The target is a VOC domain-containing protein.

Target sequence: MASTWDWLVVDCANPRALAEFWSRVLNFKILEEDAESVSLGMDEGTFPKILFLRTPDPKTGKNRLHLDLTPDDQAAEVERICALGARRVDIGQGEQSWVVLADPEGNEFCVLRGQGG

Starting antibody Fv, heavy chain (HC) and light chain (LC): VH: DVQLQESGPSLVKPSQTLSLTCSVTGDSVTSHTSSWIRKFPGNRLEYMGYVRPVGIIYYNPSLKSRISITRDTSKNQYYLDLNSVTTEDTATYYCANGLLGYWGQGTLVTVSA VL: DIVLTQSPATLSVTPGNSVSLSCRASQSVEDYLHWYQQKSHESPRLLIKYANKLDSGIPSRFSGSGSGTDFTLSINSVETEDFGMYFCQQSNSAPFTFGGGTKLEIK

In silico complex, binder last:
Amino acid sequence: MASTWDWLVVDCANPRALAEFWSRVLNFKILEEDAESVSLGMDEGTFPKILFLRTPDPKTGKNRLHLDLTPDDQAAEVERICALGARRVDIGQGEQSWVVLADPEGNEFCVLRGQGG
Amino acid sequence: DVQLQESGPSLVKPSQTLSLTCSVTGDSVTSHTSSWIRKFPGNRLEYMGYVRPVGIIYYNPSLKSRISITRDTSKNQYYLDLNSVTTEDTATYYCANGLLGYWGQGTLVTVSA
Amino acid sequence: DIVLTQSPATLSVTPGNSVSLSCRASQSVEDYLHWYQQKSHESPRLLIKYANKLDSGIPSRFSGSGSGTDFTLSINSVETEDFGMYFCQQSNSAPFTFGGGTKLEIK
Repeated sequence: MASTWDWLVVDCANPRALAEFWSRVLNFKILEEDAESVSLGMDEGTFPKILFLRTPDPKTGKNRLHLDLTPDDQAAEVERICALGARRVDIGQGEQSWVVLADPEGNEFCVLRGQGG
Repeated sequence: DVQLQESGPSLVKPSQTLSLTCSVTGDSVTSHTSSWIRKFPGNRLEYMGYVRPVGIIYYNPSLKSRISITRDTSKNQYYLDLNSVTTEDTATYYCANGLLGYWGQGTLVTVSA
Repeated sequence: DIVLTQSPATLSVTPGNSVSLSCRASQSVEDYLHWYQQKSHESPRLLIKYANKLDSGIPSRFSGSGSGTDFTLSINSVETEDFGMYFCQQSNSAPFTFGGGTKLEIK
């Protein structure tokens, strides 16, 4: 039997602030929150979910795992996500069809070229 | 509907281990934080500990050497073991889920010789 | 440990009147402060979460305010079913802690 992927765990300095950013990017709900931990999901019963956990450890290099997001319109979505607190970053990717952003805590992720249905 | 139900002994002798089960229906024990709380005579509440959805466990330091919280996801249950009990552990024990929005009905455990 | 001090310990009120219950934290809990009601022979019931957010199904006569160290639960026009114990609880720092409670009783 194979495993089921249920949770993505993101270590961070400020779980609330980072979870609020990602809840707006993904249109996910905050399911449970205290000062040490915030969980996100589409709803209470739907997996996978995301858990933001407080850590004292700083980020010291580029992430080796990252999310890829597929938008309806790449340019509009990049503008929207940056207005929420992301920034464009150059991690050596060169010119590509995807855009590399960093979240408010510097975690890199990609916004792919949108594909209409 | 989410429902929680505590089960276990109502009487435990000093120095023994108090073992309780929380059975959960209507939700998975892996969806929300699963907690144990107790209420002493005189209406004082104590947060004993929890297990987070991903399995991270926290114990109140006042109980750390005596408490164990475990779960069985296949049975949708979680458990409390409290070792070396004394009469001061006499309380109503609750299991609760999420931001403590769902509580079991509570089970009174008396520790007496 | 963060100590939550509730006052008054007992509050006597005639139904129809409004009351406010206080919870003071020994250090800031931001808005990670929650209010519970417990009636005789019942389990605690979540009323207010994150200082001021009404839980689903809770009557609108309940409201919460405050942040940091000073928090208030208000009951507008107390009804007979509101009598019982009220507890605050913080989830800002483990161990999570409860206040000592306020008993709301009929005058």

All structures and effects on binding below are a model's predictions, plausible estimates rather than measurements.

The first variant combined HC T33S, HC P53S, HC G98W and LC Y50W (each chain is numbered sequentially). HC T33 had hydrogen-bonded to target E32, which HC G98 only grazed, while HC P53 rested on target W7 and LC Y50 lay against target E33 and bonded to its backbone. The set was computed to be highly unfavorable, so the starting design remained the reference, the best design so far. The model could not place the variant reliably, leaving no new contacts to interpret.

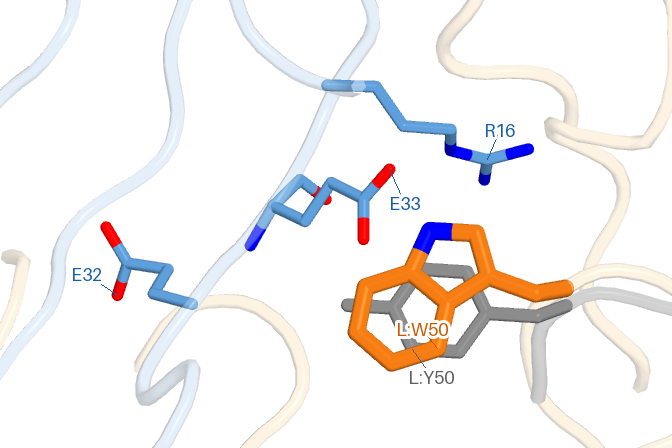
LC Y50W, laid onto the earlier pose near target R16, E32 and E33, with the old side chain gray, the new one orange and target residues blue. Only one of the repeated predictions is pictured each time, with dashes for its possible hydrogen bonds; the description keeps to bonds found in a majority of the models.

HC G98W was next paired with LC Y32E. In CDR-L1, LC Y32 had packed against target R16, E33, D34 and A35 and hydrogen-bonded to R16 and E33. The pair was expected to hurt badly, and no dependable pose emerged. Glutamate may have been repelled by target E33 and D34, though tryptophan in place of a glycine could also have crowded the site.

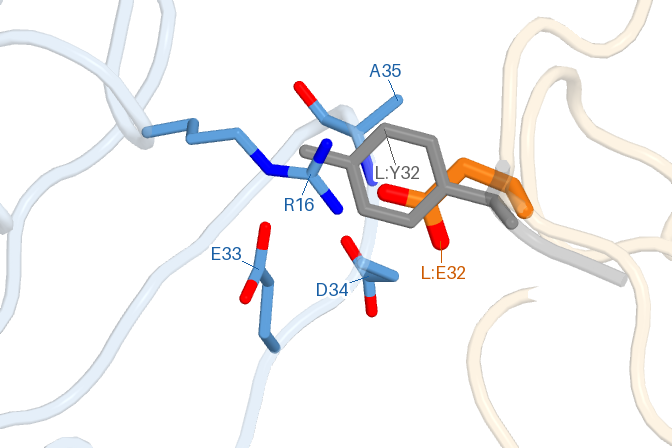
LC Y32E, laid onto the earlier pose, with target R16, E33, D34 and A35.

Another variant carried HC R52S and LC N92V. HC R52, in CDR-H2, had formed a salt bridge with target D34 and leaned on S37, while LC N92 touched target A35. These mutations were computed to be strongly unfavorable and left the binding position uncertain. Removing a positive charge from so acidic a site was a plausible cause, although the valine was not tested separately.

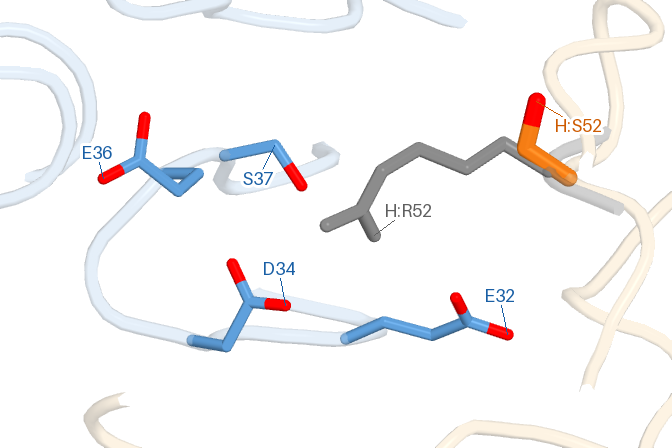
HC R52S with target E32, D34, E36 and S37.

HC T30P changed a residue at the fringe of target W7 and F47, and the accompanying LC Y32S replaced the tyrosine lying across target R16 and E33 to A35. Together they were expected to hurt severely, with no credible complex to inspect. Serine was probably too small to cover that patch, and proline may have distorted CDR-H1.

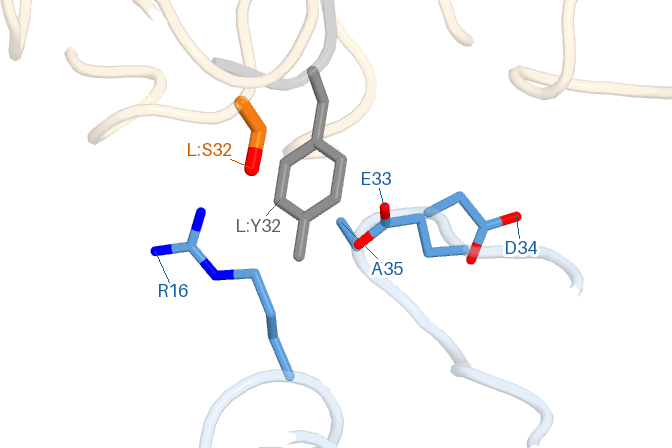
LC Y32S with target R16, E33, D34 and A35.

HC H32R came with LC E30D. The histidine had packed and hydrogen-bonded against target E44, whereas LC E30 had no lasting contact. The computed effect was essentially neutral, and the reference stayed. The arginine formed a salt bridge with target E44 and touched target E32, while the aspartate stayed clear. The bridge may simply have replaced a hydrogen bond of similar worth.

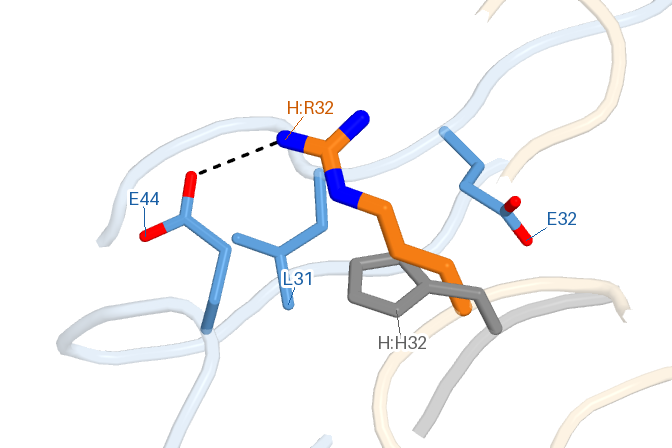
HC H32R with target L31, E32 and E44.

LC Y32K and LC F96Y altered the two aromatic residues that packed against target D34. This combination was computed to be very unfavorable and yielded no trustworthy pose. Lysine's charge might have seemed suited to the nearby acids, but it lacked a flat ring and could have been repelled by target R16. The added hydroxyl at LC 96 was another possible cause.

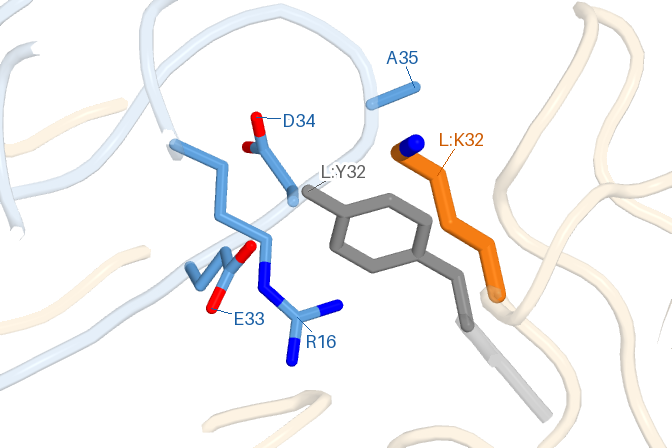
LC Y32K with target R16, E33, D34 and A35.

LC Y32E, replacing the tyrosine against target R16 and E33 to A35, returned alongside HC L99M, at a CDR-H3 leucine that brushed target E32 and E33. The variant was expected to hurt greatly and could not be positioned with confidence. With a similar result beside two different partners, the glutamate became the likelier culprit.

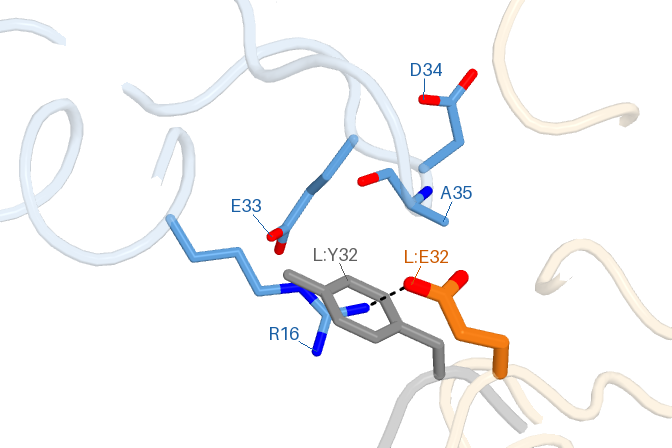
LC Y32E with target R16, E33, D34 and A35.

HC P53W, HC I56F, LC Y32H and LC F96H were then combined. The original HC residues had packed on target W7 and L53, respectively, and both LC rings had met target D34. The computed effect was heavily unfavorable, again without a settled pose. The larger CDR-H2 side chains may have clashed, or the histidines may have offered too little surface.

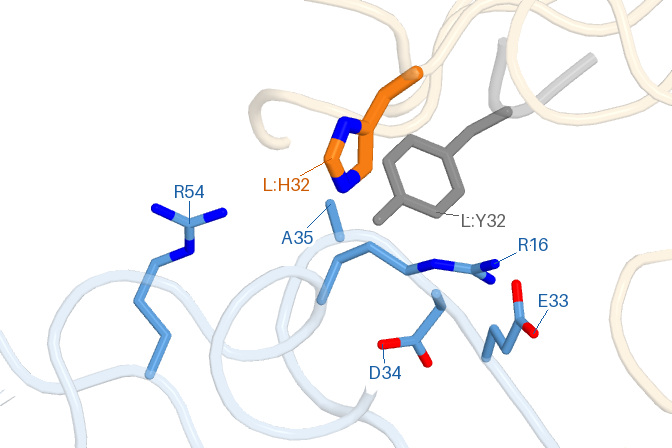
LC Y32H with target R16, E33, D34, A35 and R54.

LC Y32W and LC F96W revisited the rings at target D34, the first of which also hydrogen-bonded to target R16 and E33. The pair was computed to be favorable and became the reference. LC W32 kept the packing on target R16, E33, D34 and A35 without those hydrogen bonds, and LC W96 still met D34. Broad aromatic surface therefore seemed to matter more than the tyrosine hydroxyl, although neither tryptophan could be credited alone.

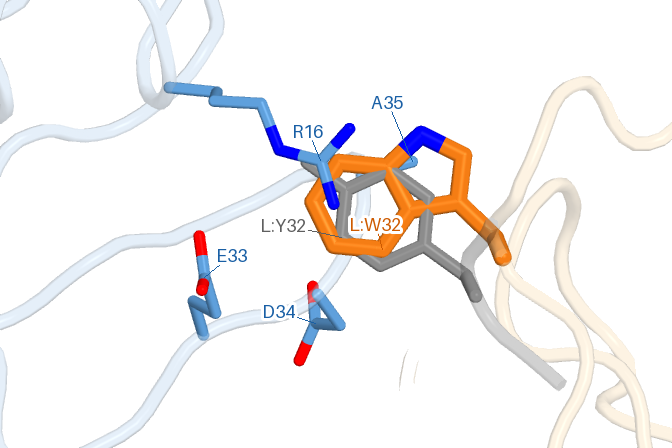
LC Y32W with target R16, E33, D34 and A35.

On this background, HC P53L replaced the proline against target W7, and LC D31E lengthened the aspartate that formed a salt bridge with target R16. The two were expected to hurt substantially, and the model found no reliable arrangement. Modest as they looked, they may have disturbed the shape of CDR-H2 or the spacing of the bridge.

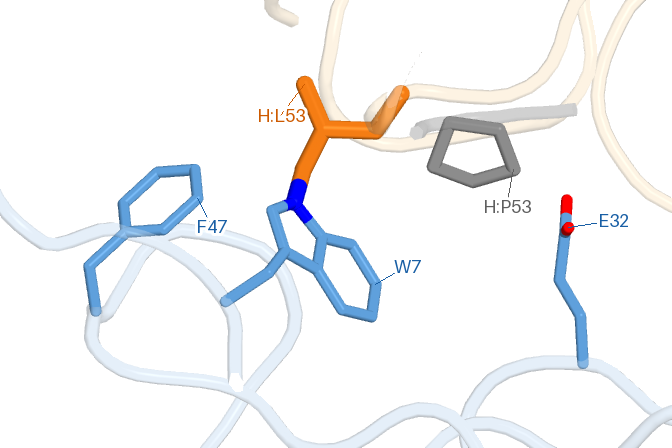
HC P53L with target W7, E32 and F47.

The next variant joined HC D27S, HC I56P, LC Y50V and LC S91K. HC D27 had sat near the like-charged target E44, and HC I56 on target L53. LC Y50 had packed and hydrogen-bonded at target E33, and LC S91 had shared a backbone hydrogen bond with target A35. The set was expected to make little difference and was not kept. The serine made no stable contact, the proline and valine retained the packing on target L53 and E33, and HC V54 reached target V9. LC K91 packed on target D34 while LC W96 lost that contact. Relief of repulsion may have offset the lost hydrogen bonds.

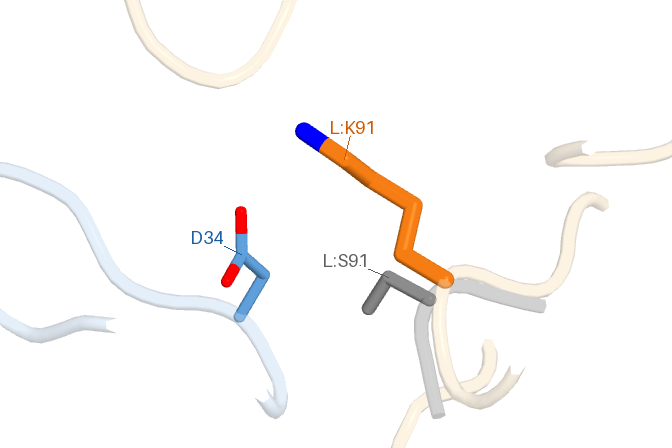
LC S91K with target D34.

HC D27Y and LC Y50N again changed the acid near target E44 and the tyrosine bonded to target E33. This pair was expected to help, and it was carried forward. HC Y27 had no persistent contact, and LC N50 only skimmed target R16 and E33, so new contacts did not explain the gain. Removing a negative charge near target E44 may have contributed.

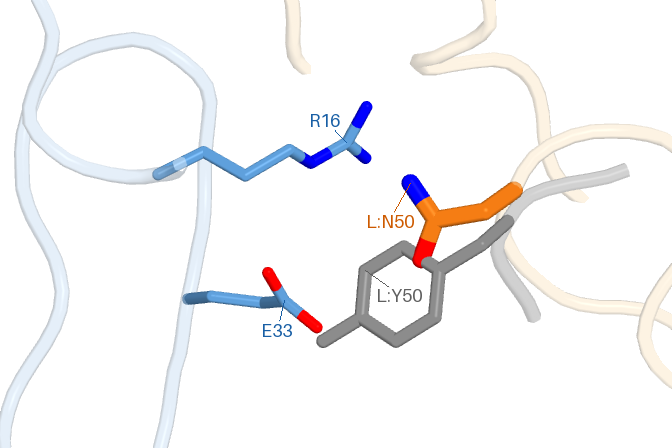
LC Y50N with target R16 and E33.

HC T33S, HC P53L, LC D31R and LC S91Y followed. The original residues had supplied, in order, hydrogen bonds to target E32, packing on W7, the salt bridge to R16 and a backbone bond to A35. The variant was computed to be markedly unfavorable and gave no convincing pose. An arginine facing target R16 probably introduced repulsion, but HC P53 had also been replaced, as in several earlier setbacks.

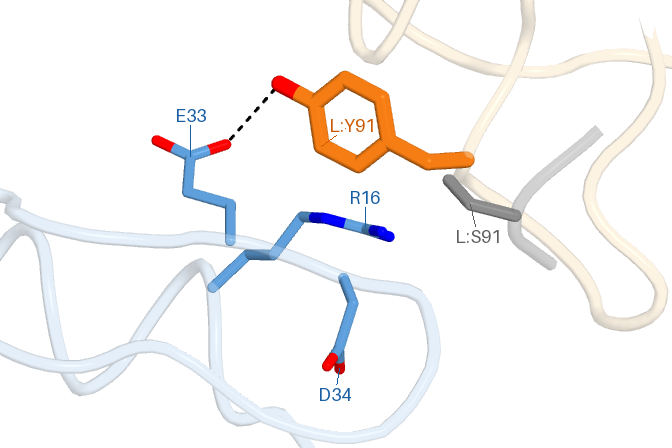
LC S91Y with target R16, E33 and D34.

HC H32R was then tried with HC L99H, HC L100K and LC N92D. HC H32 had hydrogen-bonded to target E44, HC L99 had grazed target E32 and E33, HC L100 had no steady partner, and LC N92 had lightly touched target A35 and R54. The combination was computed to be favorable and became the new reference. HC R32 formed a salt bridge with target E44, HC H99 packed on target E32 and hydrogen-bonded to D34, and LC D92 made a backbone hydrogen bond with target R54, while HC K100 remained unengaged. HC R52 also gained a bridge to target E36 and HC N97 a bond to target E32, although HC I56 left target L53. A richer polar network around the acids probably helped, and the earlier neutral result with HC H32R suggested that it was not the sole cause.

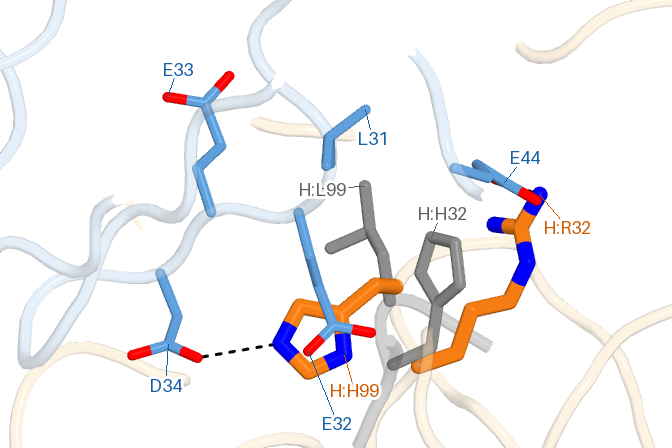
HC H32R and HC L99H with target L31, E32, E33, D34 and E44.

HC R32N replaced the arginine bridging to target E44, and HC V54I enlarged the valine on target W7 and L51. The expected effect was negligible, so the reference stood. Isoleucine kept the same packing, while asparagine only brushed target E32 and E44. HC R52 lost its links to target E36 and S37, and LC D92 its bond to target R54. However, HC H99 reached target E33 and HC K100 took over the bridge to E44, which may have compensated.

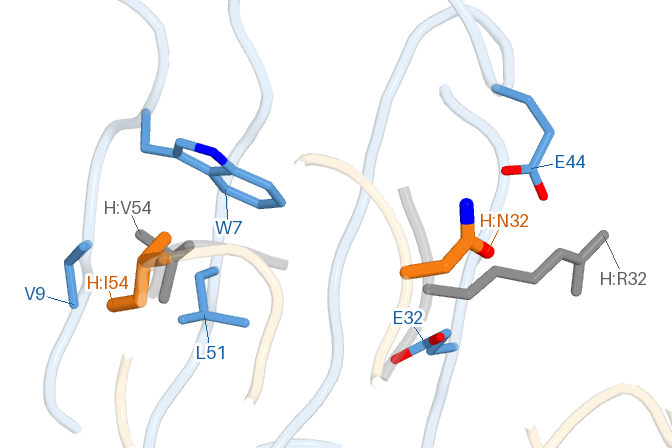
HC V54I and HC R32N with target W7, V9, E32, E44 and L51.

HC Y27D, LC W32Y and LC D92N restored starting residues, and HC H99P accompanied them. HC Y27 had been just touching target E44, LC W32 covering target R16 and E33 to A35, LC D92 bonding to target R54, and HC H99 engaging target E32 and D34. These changes were expected to hurt and were dropped. The tyrosine regained a hydrogen bond to target R16, but the proline lost contact, the asparagine merely grazed target A35, and the aspartate sat by target E44. The links from HC R52 to target E36 and from HC N97 to target E32 also vanished, so a thinner polar network was a likely cause.

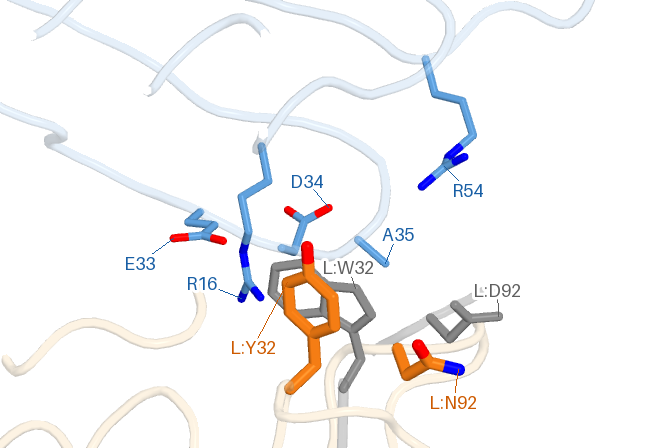
LC W32Y and LC D92N with target R16, E33, D34, A35 and R54.

HC S31P, HC P53G, HC V54K and LC D92K were also tested together. HC S31 had grazed target E44, HC P53 had packed on target W7, HC V54 on target W7 and L51, and LC D92 had bonded to target R54. The result was computed to be strongly unfavorable. The pose shifted, with HC P31 now on target W7 and L51, HC G53 scarcely reaching L51, HC K54 disengaged and LC K92 only brushing target A35. HC R32 gained contacts with target W7 and E32, and HC H99 with the E33 backbone, but HC R52 lost target E36 and S37, and HC N97 lost E32. Stripping CDR-H2 of its nonpolar contacts probably unseated the antibody.

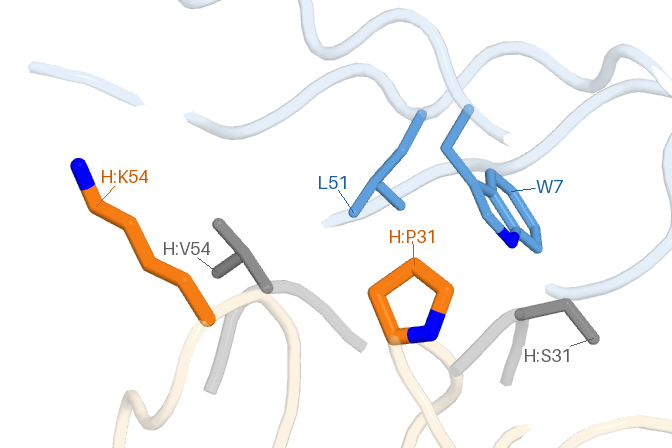
HC S31P and HC V54K with target W7 and L51, the old binder laid onto the new pose.

The best design overall carried HC D27Y, H32R, L99H and L100K with LC Y32W, Y50N, N92D and F96W. It was computed to be far more favorable than the start, with moderate confidence in its interface.

Final sequence: VH: DVQLQESGPSLVKPSQTLSLTCSVTGYSVTSRTSSWIRKFPGNRLEYMGYVRPVGIIYYNPSLKSRISITRDTSKNQYYLDLNSVTTEDTATYYCANGHKGYWGQGTLVTVSA VL: DIVLTQSPATLSVTPGNSVSLSCRASQSVEDWLHWYQQKSHESPRLLIKNANKLDSGIPSRFSGSGSGTDFTLSINSVETEDFGMYFCQQSDSAPWTFGGGTKLEIK

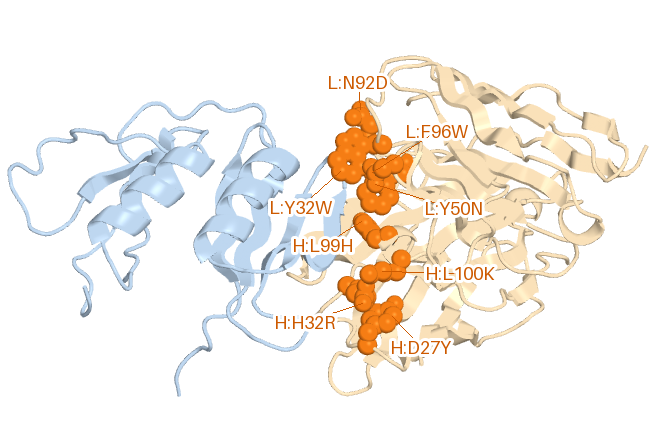
The final complex, with the target pale blue, the binder pale orange and side chains that differ from the start as orange spheres.

The predictions favored meeting the target's acidic stretch from E32 to E36 with positive charge and hydrogen bonds: arginine at HC 52 for D34 and E36, and HC T33, N97 and H99 around E32. They also favored a basic residue within reach of target E44, aspartate at LC 31 opposite target R16, and large aromatics, preferably tryptophan, at LC 32 and 96. Target W7 and L51 suited compact nonpolar partners, with proline at HC 53 and valine or isoleucine at HC 54. LC 50 and HC 56 appeared more forgiving. Although mutations were always tested in groups, the predictions argued against small or charged residues at LC 32, replacing HC P53 or R52, lysine at HC 54, and like charges facing target R16 or E44.